Designing a minibinder for an acidic surface of a Bacillus CdiI protein

How does a small protein grip a surface crowded with carboxylates? The site on this target, a CdiI immunity protein domain-containing protein from Bacillus, mixes glutamates and aspartates with cysteines, tyrosines and small polar residues. Water already solvates the charged groups well, so a binder must compensate for the water it displaces.

The structures and binding outcomes described here all come from computer prediction, not measurement.

The target sequence: MEKVKNESLEEVSNFLSCYFHQDYDSMESAYEELLNEESRQYLISLVPLLRNFINNDWTIEEKNTLIDECADGVYFPYYEISPLEWLKQVTKKIELYVNR

The 81-residue starting binder: SKRLRRLIYGLKRYLLIKARKYGVKNAEELVEALIKSEEFEKLARKVVESQLRRNPDYTNHELFKFLVEEAEKIIKEKASQ

Co-folded model of the target and the binder:
């Protein structure tokens, strides 16, 4: 159980760090890179992965901390939303793309 | 090139988390020096090129995972020194 949780958390962390790291140019360019570079199969698998993290039994503060640490190129005060609310928006955008 | 640079820069936060997990003192300085080093860039290039020869269709997240594994080995070795 702990190993499964750790592997899921690593996959969430890898995703966020890969695409939303300190040197990304913009939210739009990060989305374009993600959707152009990754397979449809990966994007489909990513949606439930992210939703399971969003809905797991961590506190909101714990979730916000992980998201903020991994997606360290995103300045959440600028967007006036929490890291968790931001991740919900990212997940929805990916879901809409794969369901086209 | 640009793809390799983006993958390397993406490693910073993940490696910092791992370095702290392994109890590395000065984890921020170690990780910063690692991702900026010419030695690591050459290693990262070899890893990415080798994996792309095996499968030209590897994507960023797959290549990123290979790079994380290689960089983690270096962090673990440094932590044991």
């Amino acid at each position: 159980m702990e190993k499964v949780k750790n592997e899921s958390l690593e996959e969430v962390s890898n995703f966020l760090s890969c695409y939303f790291h300190q040197d990304y140019d913009s939210m739009e360019s990060a989305y374009e890179e993600l959707l152009n570079e990754e397979s449809r199969q990966y994007l489909i698998s990513l949606v439930p992965l992210l939703r399971n993290f969003i809905n797991n039994d961590w506190t909101i503060e714990e979730k916000n901390t992980l998201i903020d640490e991994c997606a360290d190129g995103v300045y959440f005060p600028y967007y006036e939303i929490s890291p968790l609310e931001w991740l919900k928006q990212v997940t929805k955008k990916i879901e809409l793309y794969v369901n086209r | 090139s640009k793809r390799l640079r983006r993958l390397i820069y993406g490693l910073k936060r993940y490696l910092l988390i791992k370095a702290r997990k392994y109890g590395v003192k000065n984890a921020e300085e170690l990780v910063e020096a690692l991702i900026k080093s010419e030695e690591f860039e050459k290693l990262a290039r070899k890893v990415v090129e080798s994996q792309l020869r095996r499968n030209p269709d590897y994507t960023n997240h797959e290549l990123f995972k290979f790079l994380v594994e290689e960089a983690e080995k270096i962090i673990k070795e440094k932590a044991s020194q």

Each variant carries one binder mutation and is compared with the reference, the best design so far, beginning with the starting binder.

How does R13K fare against the target compared with the reference? It is predicted to fare about equally, so the reference stands. In binder helix 1, R13 lies against target E69 and C70 and hydrogen-bonds to the E69 backbone. Lysine rests on target E69 and D72 instead, apparently an even trade between long, positive side chains.

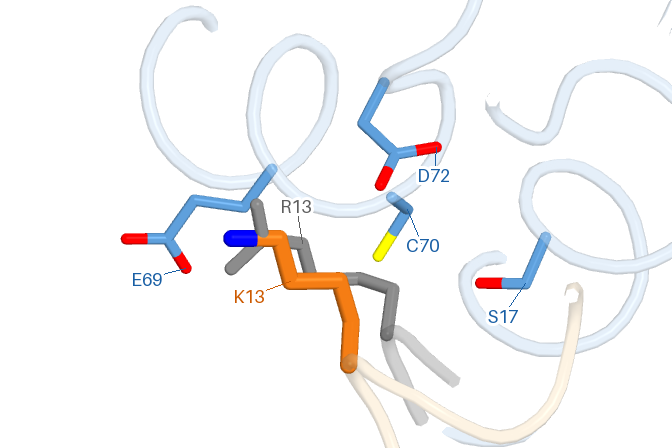
R13K beside target S17, E69, C70 and D72, with the old side chain gray, the new one orange and target residues blue. Each close-up shows one of several predicted models, with close polar atoms joined by dashes; the discussion ignores those that don't recur across predictions.

Does K12Y compromise binding? Yes, predicted binding suffers, and lysine stays. K12, in helix 1, hydrogen-bonds to Q22 in a target loop. The tyrosine variant cannot be placed reliably on the target, so its contacts offer no explanation.

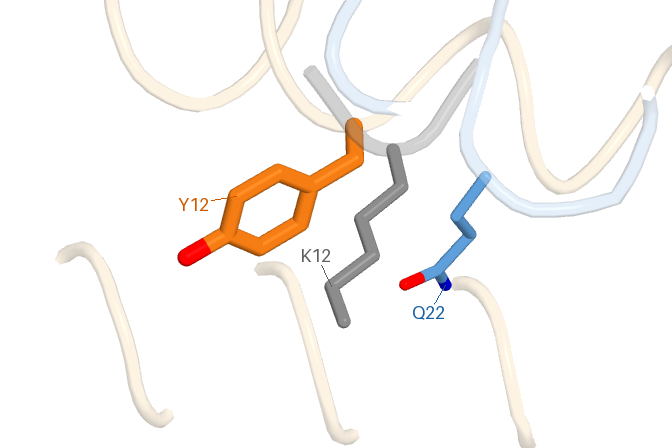
K12Y beside target Q22.

Assume R13A is introduced. Is binding predicted to drop? No, it is predicted to rise, and this variant becomes the reference. Alanine gives up the arginine's contacts with target E69 but still touches target C70. Since lysine brings no gain, this spot probably suits a compact side chain better than a long, charged one.

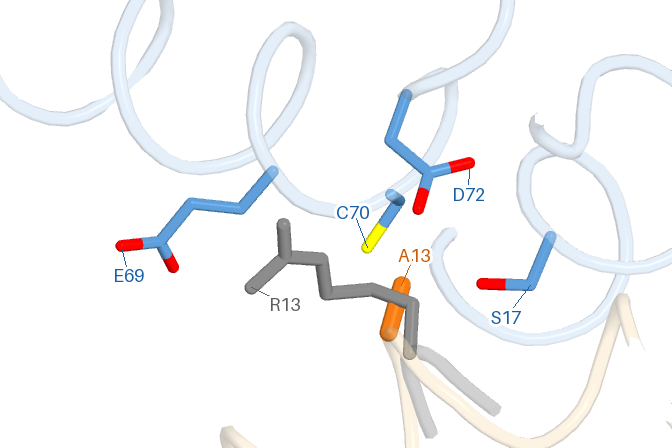
R13A with target S17, E69, C70 and D72.

Is the H61N variant a stronger binder than the reference? No, it is predicted to be far weaker and is set aside. H61, in binder helix 4, sits against target E38 and Y42 and hydrogen-bonds to E38 through both side chain and backbone. Asparagine may be too small and polar to replace that packing, though the variant yields no trustworthy arrangement to inspect.

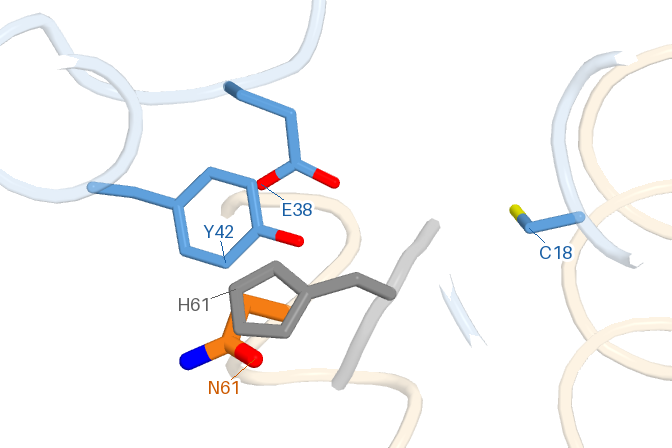
H61N with target C18, E38 and Y42.

Would R3Y likely compromise the binder's hold on the target? Yes, the modelled hold loosens, so arginine is kept. In helix 1, R3 forms a salt bridge with target E37, which the uncharged tyrosine only grazes. Binder N60 also loses its hydrogen bond to target E33, and both losses plausibly contribute.

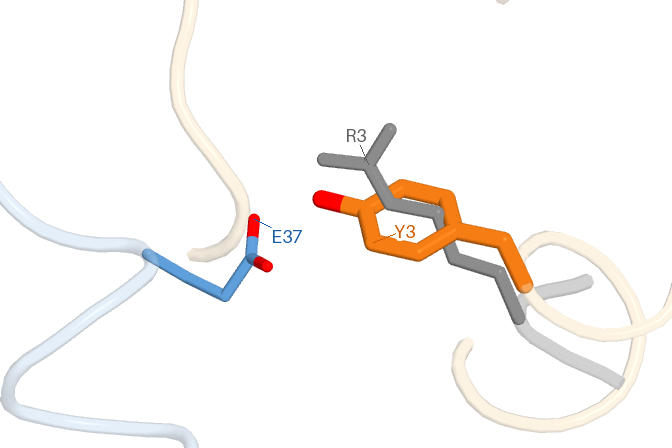
R3Y beside target E37.

How does R20M compare with the reference? It fares worse in the prediction and is dropped. R20, in helix 1, only brushes target E69, and methionine finds no lasting partner. The binder shifts, gaining contacts that include a salt bridge from its K2 to target D25, while its A13 leaves target C70 and its Y14 and K18 lose their bonds to target E10. The arginine's charge may help position the helix.

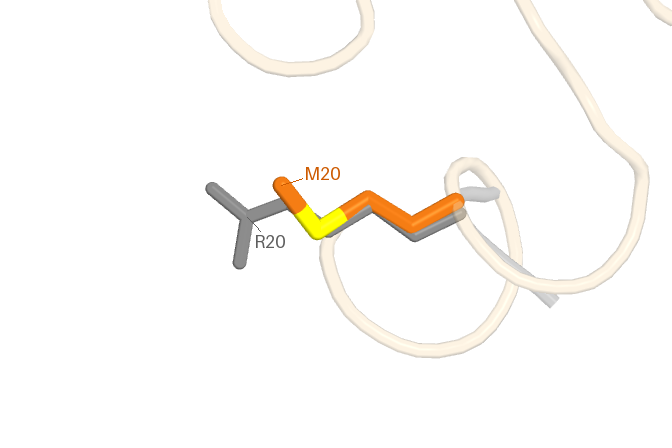
R20M, with the old binder laid onto the new pose and no target residue close enough to draw.

Does R5K weaken binding? No, predicted binding is intact, and the reference is unchanged. R5, in helix 1, makes a salt bridge with target D23, whereas lysine has no consistent target contact. This particular charge pair appears dispensable.

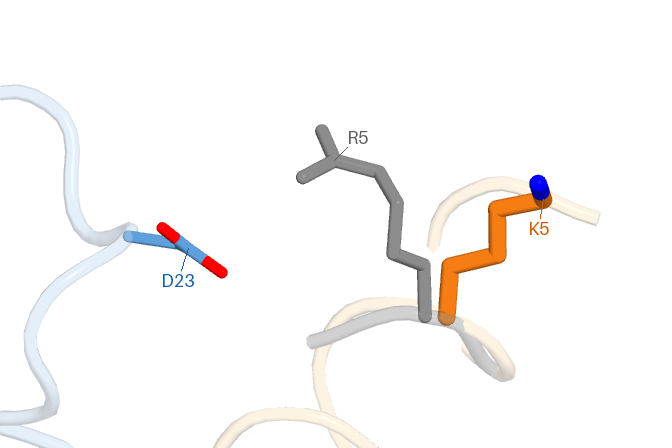
R5K beside target D23.

Suppose H61I is introduced. Is binding expected to drop? No, it is expected to rise, and the reference now carries R13A+H61I. Isoleucine retains the backbone hydrogen bond to target E38 and the packing against E38 and Y42, and it also reaches target N14 and C18. Next door, binder N60 gains hydrogen bonds to target Y19 and E38. Together with the asparagine result, this suggests that nonpolar filling matters more here than a side-chain hydrogen bond.

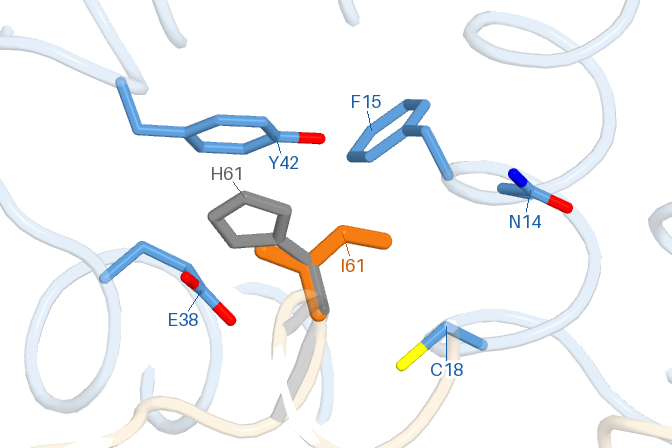
H61I with target N14, F15, C18, E38 and Y42.

Is the F64L variant a stronger binder than the reference? No, it is computed to be weaker and is not kept. From helix 4, the F64 ring spans target N14, S17 and C18, while leucine reaches only N14. Binder I61 loses target N14, and binder K65 loses its salt bridge to target E11. New contacts from binder R6 and Y9 apparently do not compensate.

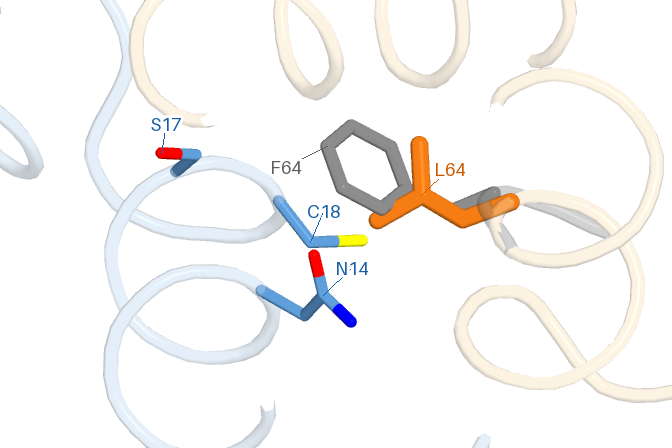
F64L with target N14, S17 and C18.

Would F64V likely loosen the binder's hold? Yes, the predicted hold weakens, so phenylalanine remains. Valine scarcely reaches target N14 and C18, and the same contacts from binder I61 and K65 disappear. Despite gains elsewhere, including a salt bridge from binder K12 to target D72, valine seems too short to stand in for the ring.

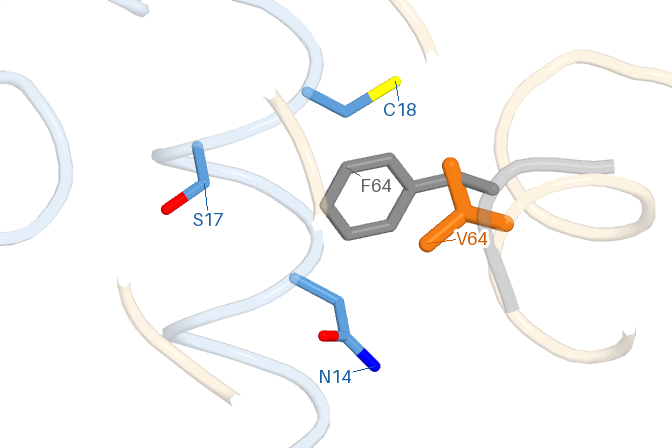
F64V with target N14, S17 and C18.

How does F64I fare beside the reference? It is predicted to fare worse and is set aside. Isoleucine holds on to target C18 but not N14 or S17, and binder I61 and K65 again lose those contacts. Hydrophobic character alone appears insufficient without the ring's breadth.

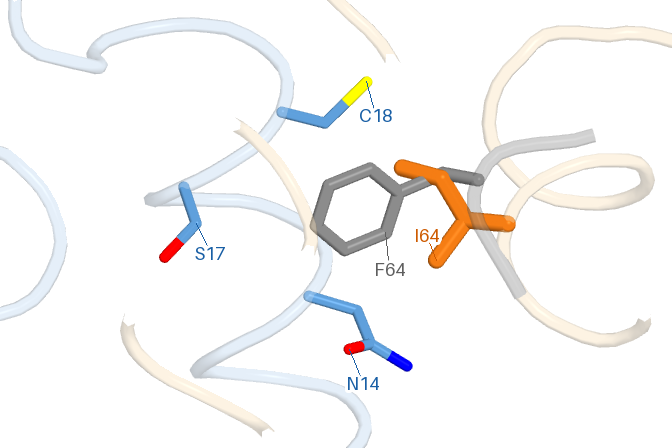
F64I with target N14, S17 and C18.

Does N60Q compromise binding? No, modelled binding is about the same, and the reference keeps asparagine. In helix 4, N60 hydrogen-bonds to target Y19 and E33 and makes backbone hydrogen bonds with target E37 and E38. The longer glutamine preserves the E33 bond and lies against Y19 and E37, which seems enough even though binder T59 slips off target E37.

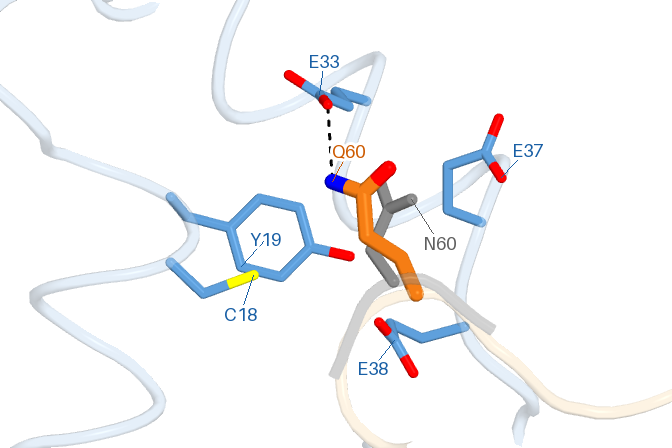
N60Q with target C18, Y19, E33, E37 and E38.

Assume F64T is introduced. Is binding predicted to drop? Yes, it is, and the reference stands. Of the ring's partners, the small, polar threonine keeps only target N14. The links from binder K12 to target Q22 and binder K65 to target E11 also go. Every replacement tried for F64 covers less of the target helix and loses that E11 salt bridge, so either effect could matter.

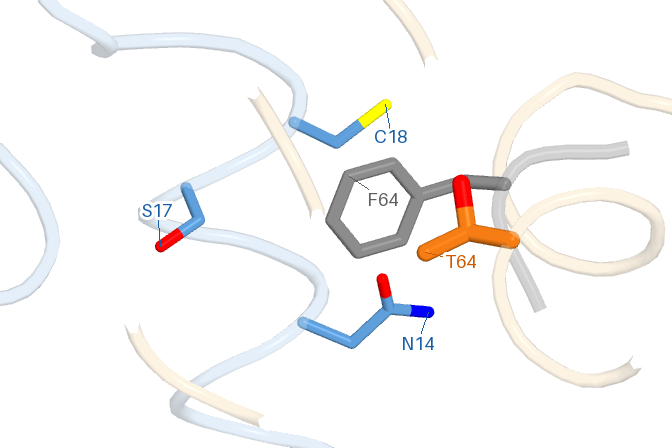
F64T with target N14, S17 and C18.

Is the K12S variant a stronger binder than the reference? No, it is predicted to be equivalent and is not adopted. Serine loses the lysine's hydrogen bond to target Q22 and only skims target D72. That bond therefore looks optional, and the earlier trouble with tyrosine may reflect its bulk.

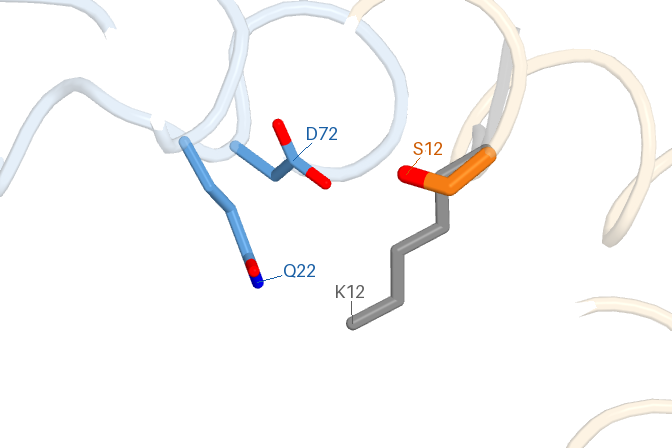
K12S with target Q22 and D72.

Would Y14V likely compromise the binder's hold? No, the hold is predicted to tighten greatly, and Y14V joins the reference. In helix 1, Y14 makes only glancing contact with target E10, N14 and S17, whereas valine settles against target S13. A compact nonpolar side chain probably fits this helix face better. The gain comes even though binder K12 loses its bond to target Q22 and binder E72 comes near the similarly charged target E10.

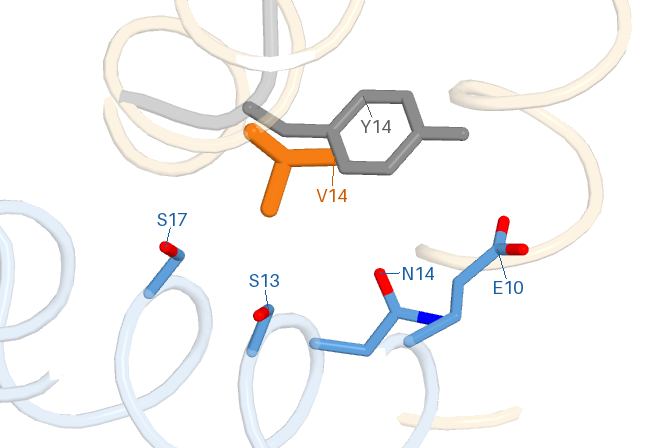
Y14V with target E10, S13, N14 and S17.

How does A13P fare compared with the reference? It fares about equally in the prediction, so alanine stays. Proline keeps the contact with target C70 and adds target S17, which also gains a backbone hydrogen bond with binder G10. Proline is compact too, but its tendency to strain helices may offset the added contacts.

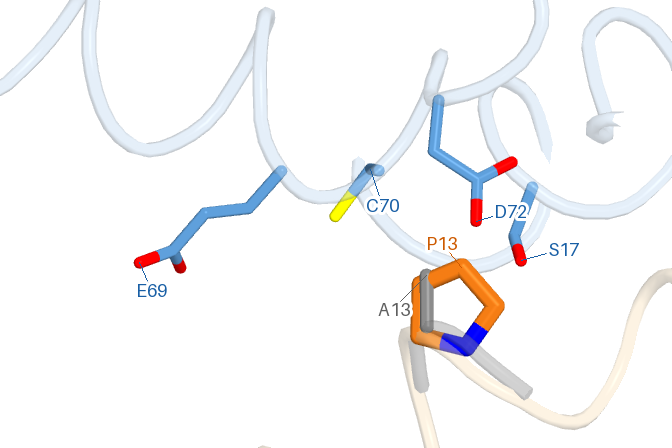
A13P with target S17, E69, C70 and D72.

Does K18H weaken binding? No, computed binding stays level, and the reference is retained. K18, in helix 1, forms a salt bridge with target E10, which histidine hardly touches. Meanwhile binder R6 gains contacts with target H21 and Y24. Either the bridge contributes little or these gains make up for it.

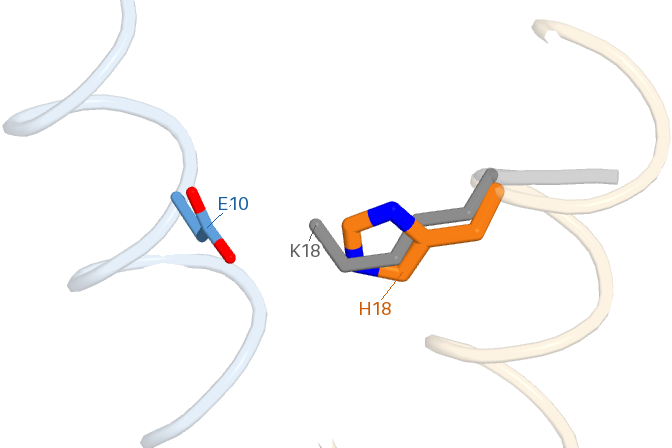
K18H beside target E10.

Suppose T59I is introduced. Is binding predicted to drop? Yes, sharply, so threonine is kept. From a binder loop, T59 rests against target E37 and E38 and hydrogen-bonds to E38. Isoleucine has no hydroxyl, loses that bond and lies against target E38 and Y42. Binder R3 and N60 both lose their grip on target E37, suggesting that threonine helps organize this polar cluster.

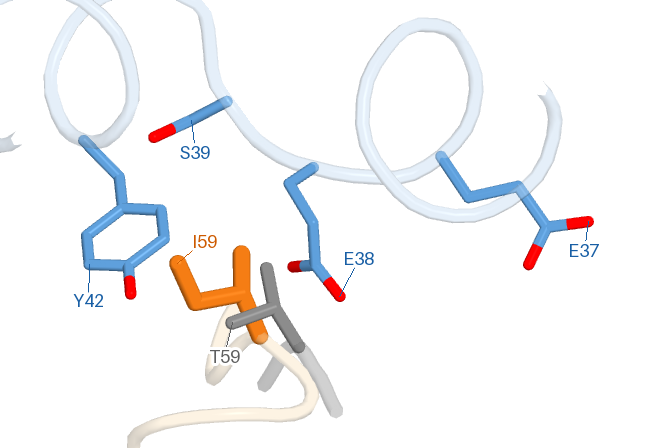
T59I with target E37, E38, S39 and Y42.

Which design comes out best overall? It is R13A+Y14V+H61I, which has a confidently modelled interface and is predicted to bind far better than the starting binder.

Its sequence: SKRLRRLIYGLKAVLLIKARKYGVKNAEELVEALIKSEEFEKLARKVVESQLRRNPDYTNIELFKFLVEEAEKIIKEKASQ

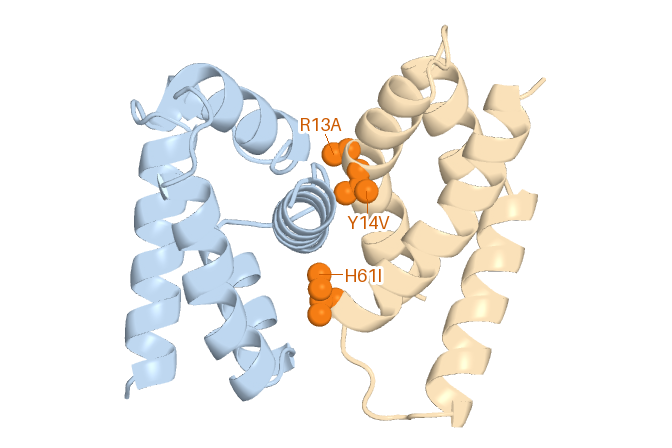
The whole final complex, with the target pale blue, the binder pale orange and the side chains of R13A+Y14V+H61I as orange spheres.

What does this target want from a binder? The predictions favor well-fitted nonpolar side chains on its uncharged patches. On binder helix 4, that means isoleucine at 61 against target N14, C18 and Y42, and phenylalanine at 64 across target N14, S17 and C18. On helix 1, it means compact residues: alanine at 13 against target C70 and valine at 14 against target S13.

Around the carboxylates, the predictions favor polar partners on the binder: threonine at 59, an amide at 60, and arginine at 3 and 20, which pair with target E37 and E69 respectively in the final model. Binder positions 5, 12 and 18 tolerate lysine, serine and histidine respectively. The predictions argue against tyrosine at 3, 12 or 14, long positive side chains at 13, methionine at 20, smaller nonaromatic residues at 64, and especially asparagine at 61 or isoleucine at 59.